The target was a protein adenylyltransferase, and the site was a helical surface together with a strand near the end of the chain.

Target sequence: MHPLICEKISEIARVARRRRVRRLGIFGSATSDRFDPAASDIDFVVEFEPMTPAEHAEAYFGLAEDLARLFCRKIDLVERSAIRNPIFRESVEGTCKDVYAVA

The binder was an antibody Fv with these starting heavy and light chains: VH: QVQLVQSGAEVKKPGASVKVSCKASGYTFTIYPINWMRQAPGQGLEWMGWIYAQLDLITYADKFQGRVTFTLDTSISTAYMELSRLRSDDTAVYYCARQGSLYDPTGHTFDIWGQGTLVTVSS VL: DVVMTQSPLSLPVTLGQPASISCRSSQSLVFIDGDNDLHWYLQKPGQSPQLLIYLASNRFSGVPDRFSGSGSGTDFTLKISRVEAEDVGVYYCMQNKNNRATFGQGTKLEIK

Backbone model:
Amino acid sequence: MHPLICEKISEIARVARRRRVRRLGIFGSATSDRFDPAASDIDFVVEFEPMTPAEHAEAYFGLAEDLARLFCRKIDLVERSAIRNPIFRESVEGTCKDVYAVA
Amino acid sequence: QVQLVQSGAEVKKPGASVKVSCKASGYTFTIYPINWMRQAPGQGLEWMGWIYAQLDLITYADKFQGRVTFTLDTSISTAYMELSRLRSDDTAVYYCARQGSLYDPTGHTFDIWGQGTLVTVSS
Amino acid sequence: DVVMTQSPLSLPVTLGQPASISCRSSQSLVFIDGDNDLHWYLQKPGQSPQLLIYLASNRFSGVPDRFSGSGSGTDFTLKISRVEAEDVGVYYCMQNKNNRATFGQGTKLEIK
């Protein structure tokens, strides 16, 4: 995990808790030595607590906005349950590293 | 009771290494980070770094990078700090402390401290 | 690194009188949600440090209400409304916002 992500682990926990996240991970280049802190996107994969569709939409877009503000860059936020492409799902699961998980 | 119990005092020669243990009890060891601090005689507290099993994270303070190593043995709920290439100015009391749960408002604090381990480095 | 600067470094106080300790950080300690990552510890003579105040103003469990914390951003204060003999020790402010903790130099409170 790149130091840029490690430095923010506690801020991530604060925004994730507020948005009722159950588990949040990073994947792709952010989990490798290929990460460029000046240019690379940060890819997140999320699982939320159970909630209504309206609550879910608010949580998803709110979390995306909070993470983008926190890292001062565009981020990608993918819901684990919404991954339909089996090659993409395998790639996410193979590179994913937890940055927040409710016990 | 929630507590951290550290290994006993040590006397070392310059150039040696020391390994201090910190045994936790009364809580789920892996979900709370362990931080290491030291305090030279008559001096203030100095953070050395942290280790967090749940997220597989370790950070060393820049001053200690390359000389300090943190490890865990989760089967016995014990954290270790090893400091190498000791010098006389490493003489200090070394503390382990539990960081609060990141899910709680105290998640950035050190809420439980070990009793301290005096390491004396003398020629 | 975030530099934490305390004043005064030595604080002799008459029993029953108020005490005030200042802590300044070289960077803002405000989290994205508005909380300030500033905490206060007391190290009594011969003891390990103990948590007094967390997130600038919240008393930790068991801490008497004569202790209060205030401030935001870069400037913070710990106050003791009436100093008691058991309050003797060294007070430290600490930040841990980026999980790279730094402490102030310490303020030694003693009864004169």

All structures and binding effects described here were predicted by computer, not measured in a laboratory. Residues are numbered sequentially along each chain, and those marked heavy or light belong to the binder. Each step mutated the parent sequence, meaning the best design up to that point, and was compared with it.

The first step combined heavy Tyr103Arg with light Asp33Thr. The tyrosine, in CDR-H3, lay against target Tyr100, Ala101 and Val102 and hydrogen-bonded to the Ala101 backbone. The aspartate, in CDR-L1, formed a salt bridge with target Arg14. Applied to this binder, the pair was predicted to be roughly neutral for binding, and the parent sequence stayed. Heavy Arg103 kept a backbone hydrogen bond to target Arg17 but lost Ala101, while light Thr33 traded the salt bridge for packing against target Arg14 and Arg18. Gains and losses may have cancelled.

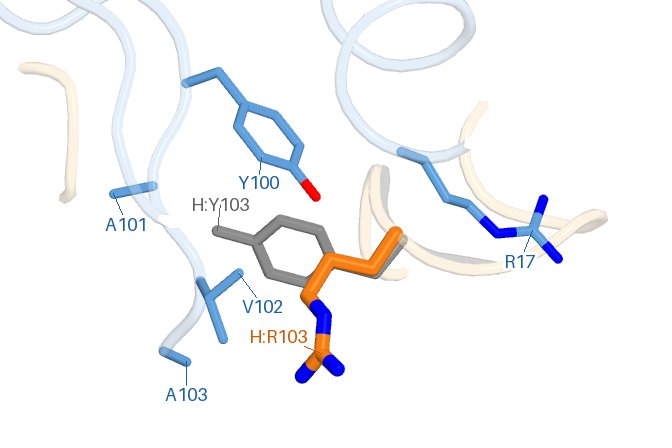
Heavy Tyr103Arg is shown with the old side chain in gray, the new one in orange, and target Arg17 and Tyr100 to Ala103 in blue. The close-ups each come from a single predicted structure, whose polar contacts are dashed; the text counts only contacts that most of the models share.

Next came heavy Leu55Arg with light Phe31Asn. The leucine, in CDR-H2, touched target Ile9, Asp98 and Val99, and the phenylalanine, in CDR-L1, rested on target Glu11 and Arg14. Once both mutations were made, the predicted interaction was severely undermined. The variant could not be placed reliably on the target. Making two hydrophobic contacts polar was the likely cost, though their shares could not be separated.

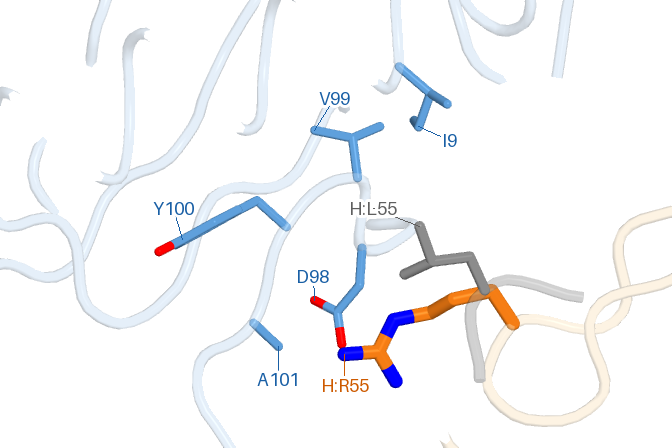
Heavy Leu55Arg is overlaid on the parent's pose beside target Ile9 and Asp98 to Ala101.

Light Asn98Pro changed a CDR-L3 residue that only grazed target Glu7 and Lys8. The variant lost much of its predicted affinity and had no dependable binding pose. Since proline restricts the backbone and lacks an amide hydrogen, it may have distorted the loop.

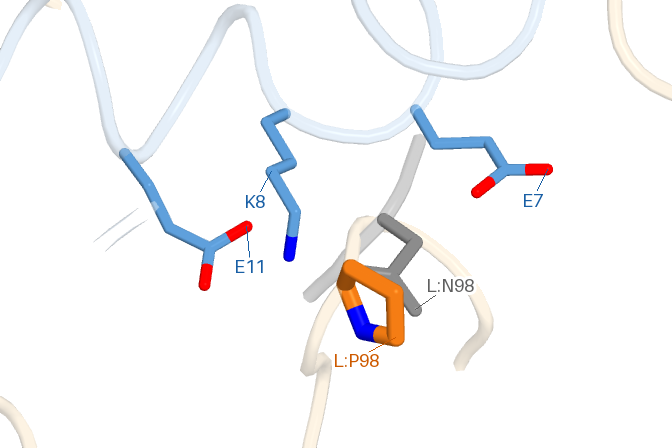
Light Asn98Pro is shown near target Glu7, Lys8 and Glu11.

Light Asp33Ser revisited the salt bridge to target Arg14. The mutation was computed to be highly unfavorable, and the complex could not be modelled with confidence. Charge alone seemed an incomplete explanation, because threonine had been tolerated here. Its extra methyl group may have supplied packing that serine could not, or the accompanying heavy mutation may have compensated.

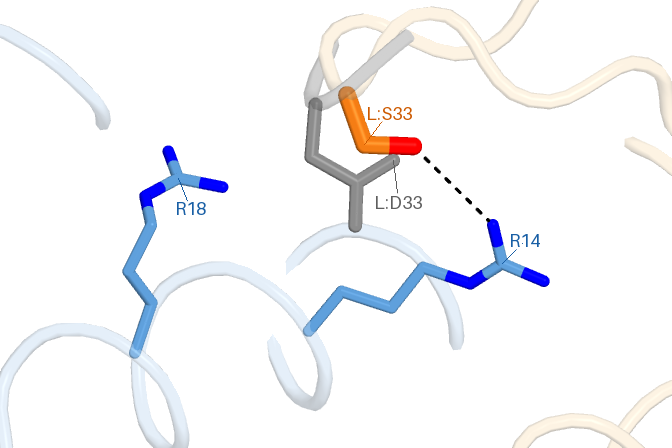
Light Asp33Ser is shown with target Arg14 and Arg18.

Heavy Leu102Trp enlarged a CDR-H3 residue in faint contact with target Ser10, Ala13 and Arg17. The variant was expected to bind on par with the parent sequence and was not kept. Tryptophan packed against target Ile9, Ser10 and Ala13, suggesting room for a large ring but little reward for it.

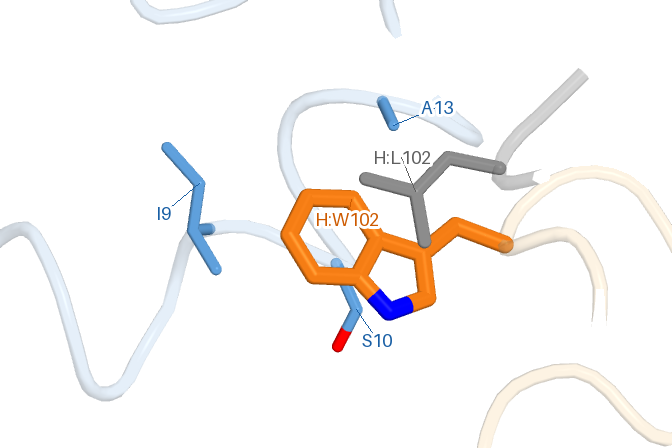
Heavy Leu102Trp is shown beside target Ile9, Ser10 and Ala13.

Heavy Pro105Gln replaced a proline in the same loop that just brushed target Arg17. Compared with the parent sequence, it was predicted to enhance affinity, and it was carried forward. Glutamine hardly touched that arginine either, so the contacts did not explain the gain. A less constrained backbone was one possibility.

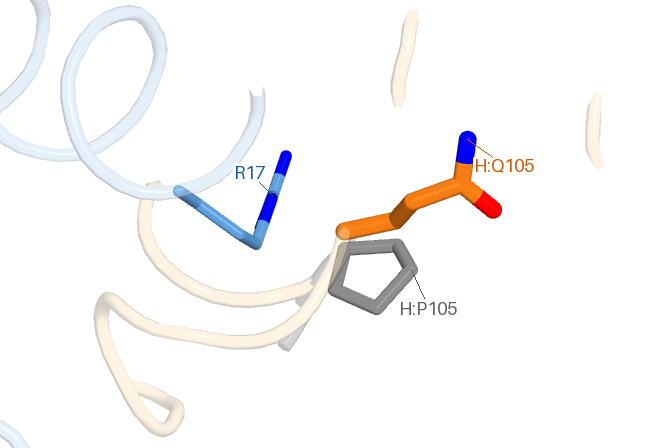
Heavy Pro105Gln is shown near target Arg17.

Light Asn99Gln lengthened a CDR-L3 side chain that hydrogen-bonded to target Ser10. In this binder, the mutation was predicted to be detrimental to binding. The hydrogen bond survived, leaving no clear cause, although a longer side chain can cost more to hold still.

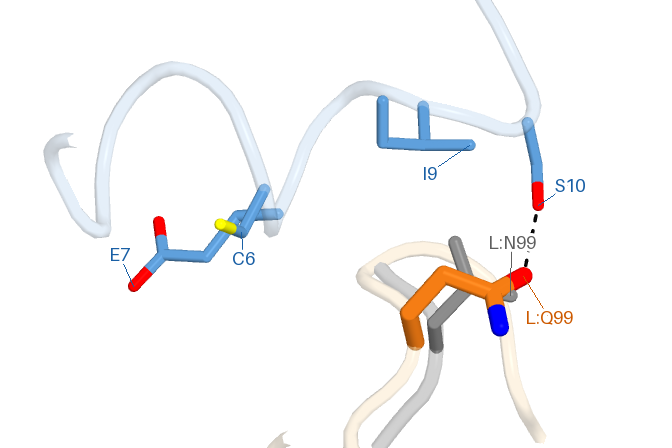
Light Asn99Gln is shown with target Cys6, Glu7, Ile9 and Ser10.

Light Phe31Tyr added a hydroxyl to the ring lying on target Glu11 and Arg14. With this mutation made, the modelled interaction was weakened. Tyrosine kept both contacts and heavy Trp50 reached target Ile9, but light Ile32 lost target Leu70. The larger, more polar side chain may have shifted CDR-L1.

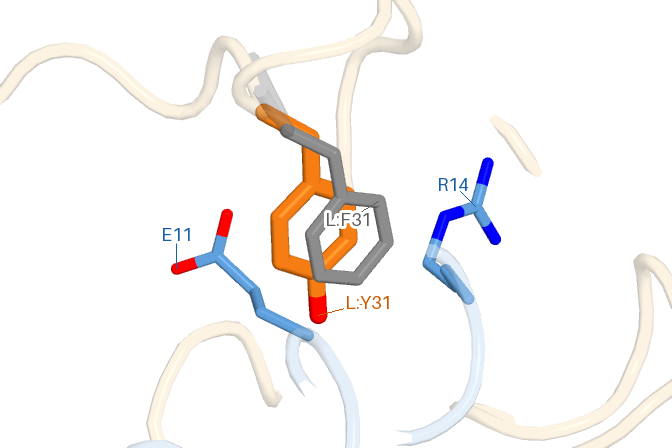
Light Phe31Tyr is shown against target Glu11 and Arg14.

Light Asn98Ser shortened a residue that, in the current parent sequence, leaned on target Glu7. The variant lost predicted affinity. Serine touched the same glutamate, so the contacts offered no explanation. Together with the proline result, this hinted that asparagine helped shape CDR-L3.

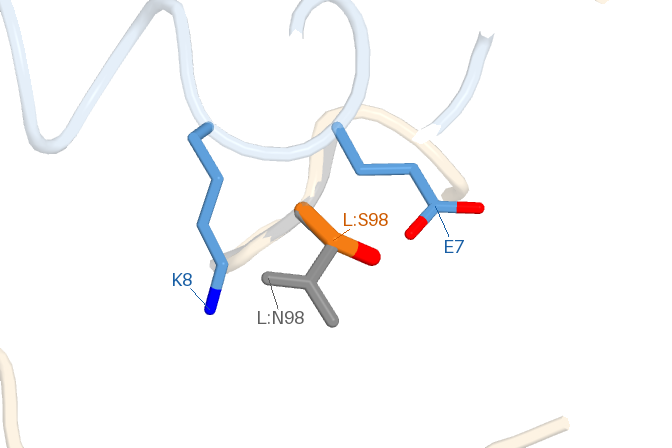
Light Asn98Ser is shown near target Glu7 and Lys8.

Heavy Gln54Trp altered a CDR-H2 residue that scarcely reached target Ala101. It had no appreciable effect on computed binding and was set aside. Tryptophan hydrogen-bonded to the backbone of target Ala101 and packed against Ala101 and Ala103, while light Asn99 gained hydrogen bonds and light Asn98 lost target Glu7. Contacts at the target's possibly mobile tail may have been worth little.

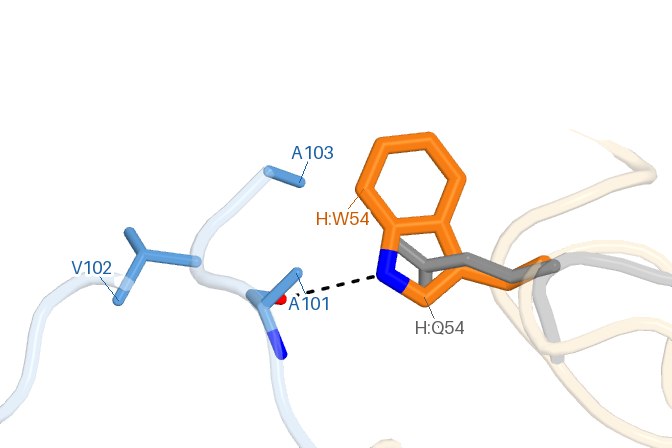
Heavy Gln54Trp is shown with target Ala101, Val102 and Ala103.

Light Phe31Leu exchanged the ring on target Glu11 and Arg14 for a smaller aliphatic group. Relative to the parent sequence, it was predicted to raise affinity, and it was adopted. Leucine held both contacts. Heavy Trp50 met target Ile9, and heavy Gln99 and Leu102 engaged target Ser10, although some contacts lapsed, including the hydrogen bond from heavy His108 to that serine. A compact hydrophobe probably fitted the nonpolar stems of the two charged target residues better, letting the other loops resettle.

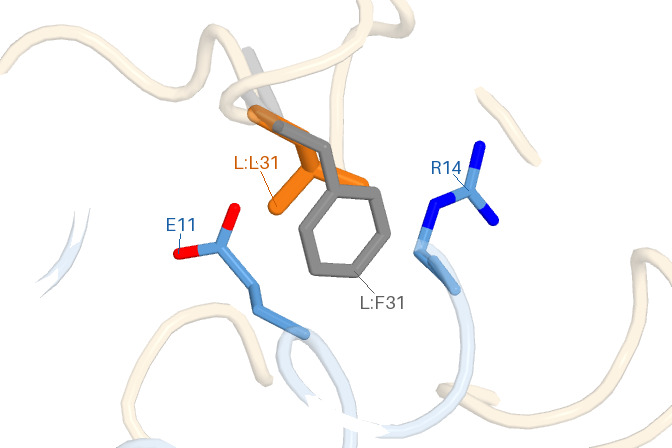
Light Phe31Leu is shown against target Glu11 and Arg14.

The next step paired heavy Tyr103Leu with heavy His108Thr in CDR-H3. The tyrosine now lay on target Tyr100 and Val102 and hydrogen-bonded to the backbones of Ala101 and Ala103, while the histidine touched target Ser10 and Arg14. Applied together, the mutations were predicted to benefit binding, and both entered the parent sequence. Heavy Leu103 retained target Tyr100 and the backbone hydrogen bond to target Arg17, whereas heavy Thr108 only skimmed target Ser10. Light Ile32 gained packing against target Glu11 and Val15, as did light Asp33 against target Arg14. A slimmer CDR-H3 may have let CDR-L1 sit closer, but neither mutation could be credited alone.

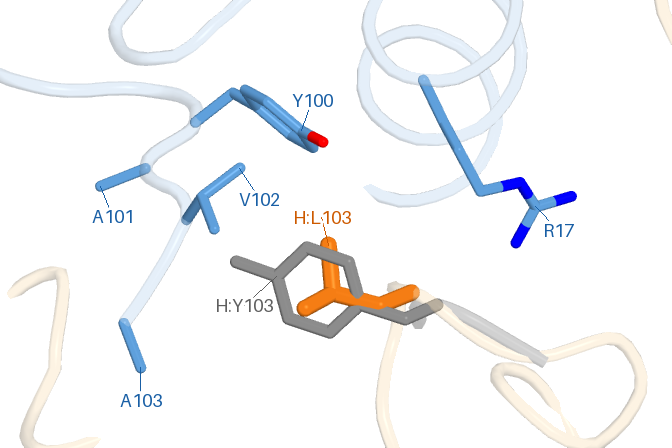
Heavy Tyr103Leu is shown with target Arg17 and Tyr100 to Ala103.

Heavy Leu55His changed the residue nestled among target Ile9, Asp98, Val99 and Tyr100, whose backbone bonded to target Lys97. Once it was made, the predicted interaction was undermined. Histidine kept target Ile9 and Val99 and hydrogen-bonded to the Asp98 backbone, but the remaining packing disappeared, as did the backbone bonds from heavy positions 55 and 56 to target Lys97. This largely nonpolar patch apparently preferred leucine to a polar ring.

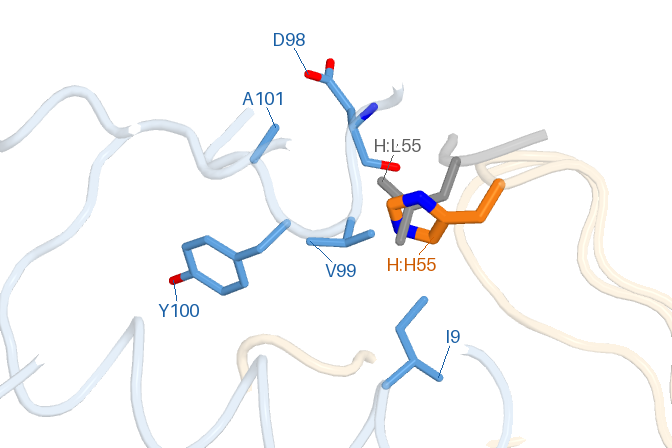
Heavy Leu55His is shown beside target Ile9 and Asp98 to Ala101.

Heavy Gly107Arg was then combined with light Leu31Gln. The glycine, in CDR-H3, made marginal contact with target Ser10, and the leucine covered target Glu11 and Arg14. The variant suffered a large loss of predicted affinity. Heavy Arg107 pressed against target Arg14, bringing like charges together, while light Gln31 kept only a trace of contact with target Glu11. Repulsion and lost hydrophobic packing could both have contributed.

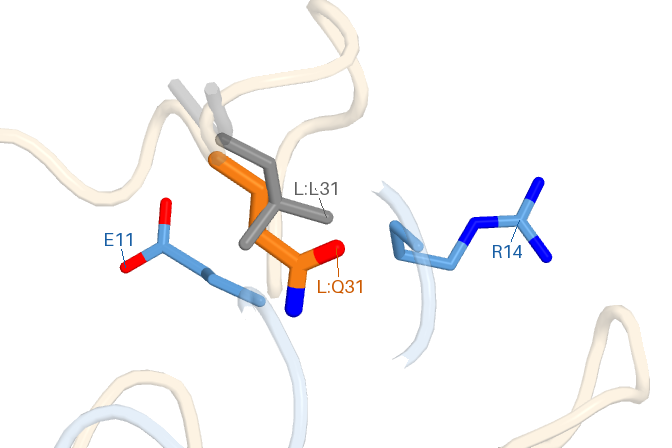
Light Leu31Gln is shown with target Glu11 and Arg14.

Heavy Gln99Arg replaced a CDR-H3 residue that by now only just reached target Ser10. The computed effect on binding was strongly unfavorable. Arginine hydrogen-bonded to that serine, but heavy Trp50 lost target Ile9, heavy Leu55 lost target Tyr100, and light Arg100 lost target Glu7. Accommodating a long, charged side chain probably disturbed the surrounding packing.

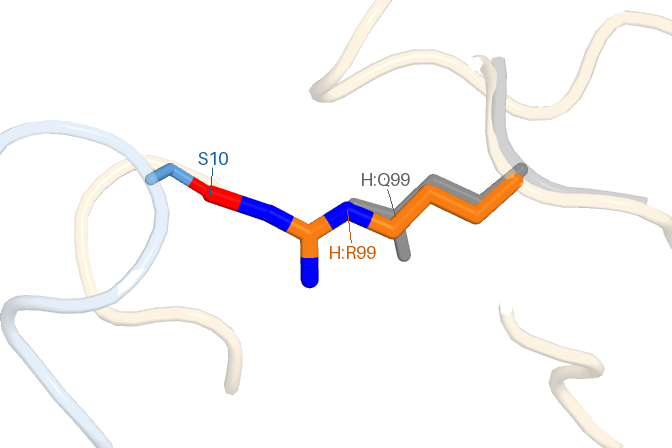
Heavy Gln99Arg is shown near target Ser10.

Light Ile32Tyr was tested with light Asp35Asn in CDR-L1. The isoleucine contacted target Glu11, Val15, Arg69 and Leu70 and bonded to Glu11 through its backbone, while the aspartate formed a salt bridge with target Arg14. The variant was expected to bind far more weakly than the parent sequence. Tyrosine retained only target Val15, asparagine made no lasting contact, and light Leu31 and Asp33 stopped packing against target Arg14. Added bulk, lost charge or both may have loosened the loop.

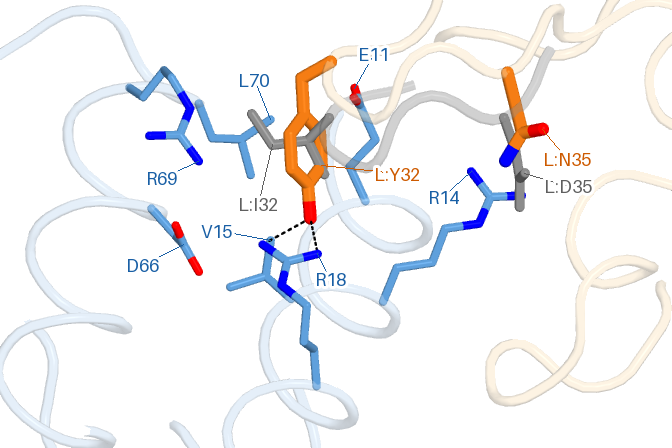
Light Ile32Tyr and Asp35Asn are shown with target Glu11, Arg14, Val15, Arg18, Asp66, Arg69 and Leu70.

Heavy Gln54Asp and heavy Leu57Asp placed two acids in CDR-H2. The glutamine had grazed target Ala101 and Ala103, and the leucine had rested on target Met1 and Ile9. Compared with the parent sequence, the pair was predicted to reduce affinity sharply. No trustworthy pose emerged. Plausible causes were a charge facing nonpolar residues and the crowding of acids around heavy Asp56.

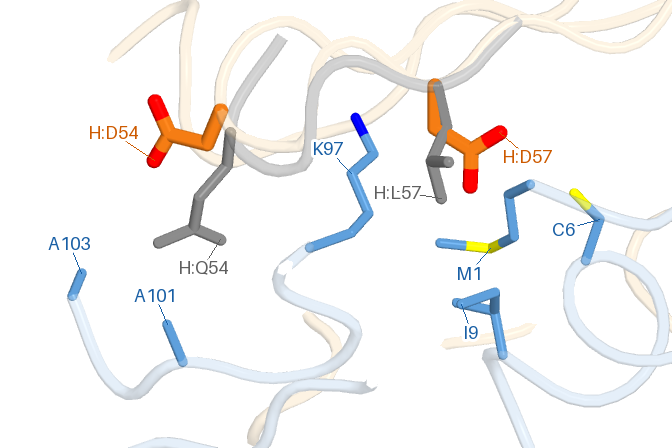
Heavy Gln54Asp and Leu57Asp are overlaid on the parent's pose near target Met1, Cys6, Ile9, Lys97, Ala101 and Ala103.

The best design overall carried heavy Tyr103Leu, Pro105Gln and His108Thr together with light Phe31Leu. Its predicted binding was far better than that of the start, and its interface was modelled with confidence.

Final sequence: VH: QVQLVQSGAEVKKPGASVKVSCKASGYTFTIYPINWMRQAPGQGLEWMGWIYAQLDLITYADKFQGRVTFTLDTSISTAYMELSRLRSDDTAVYYCARQGSLLDQTGTTFDIWGQGTLVTVSS VL: DVVMTQSPLSLPVTLGQPASISCRSSQSLVLIDGDNDLHWYLQKPGQSPQLLIYLASNRFSGVPDRFSGSGSGTDFTLKISRVEAEDVGVYYCMQNKNNRATFGQGTKLEIK

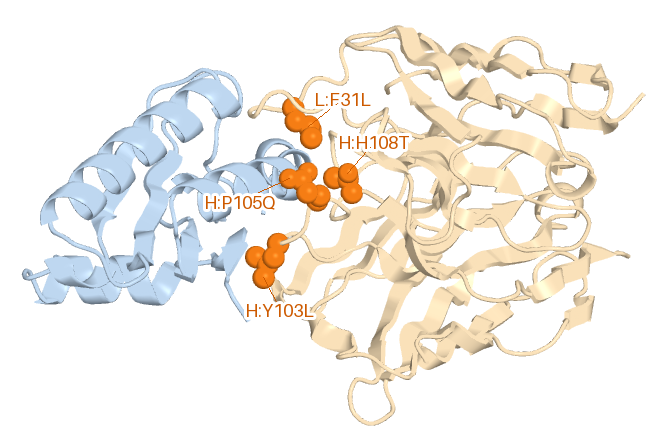
The whole final complex is shown with the target in pale blue, the binder in pale orange, and side chains that differ from the start as orange spheres.

Against this target, the predictions favored aliphatic side chains at two patches. At the first, light Leu31 lay on target Glu11 and Arg14, outperforming both aromatic residues tried, while light Ile32 reached target Val15, Arg69 and Leu70. At the second, heavy Leu55, Leu57 and Trp50 gathered around target Ile9. Polar contacts completed the interface: light Asp33 and Asp35 paired with target Arg14, heavy Asp56 paired with target Lys97, light Asn99 bonded to target Ser10, and the backbone of heavy residues 102 to 104 held target Arg17. The predictions also preferred asparagine at light 98 and 99, glutamine over proline at heavy 105, and the smaller leucine and threonine as a pair at heavy 103 and 108.

They disfavored polar or charged replacements at the hydrophobic patches, serine at light 33, and arginine at heavy 99 or, less certainly, at heavy 107 beside target Arg14. Tryptophan at heavy 54 or 102 added contacts without improving predicted binding, so a close fit appeared to matter more than extra bulk.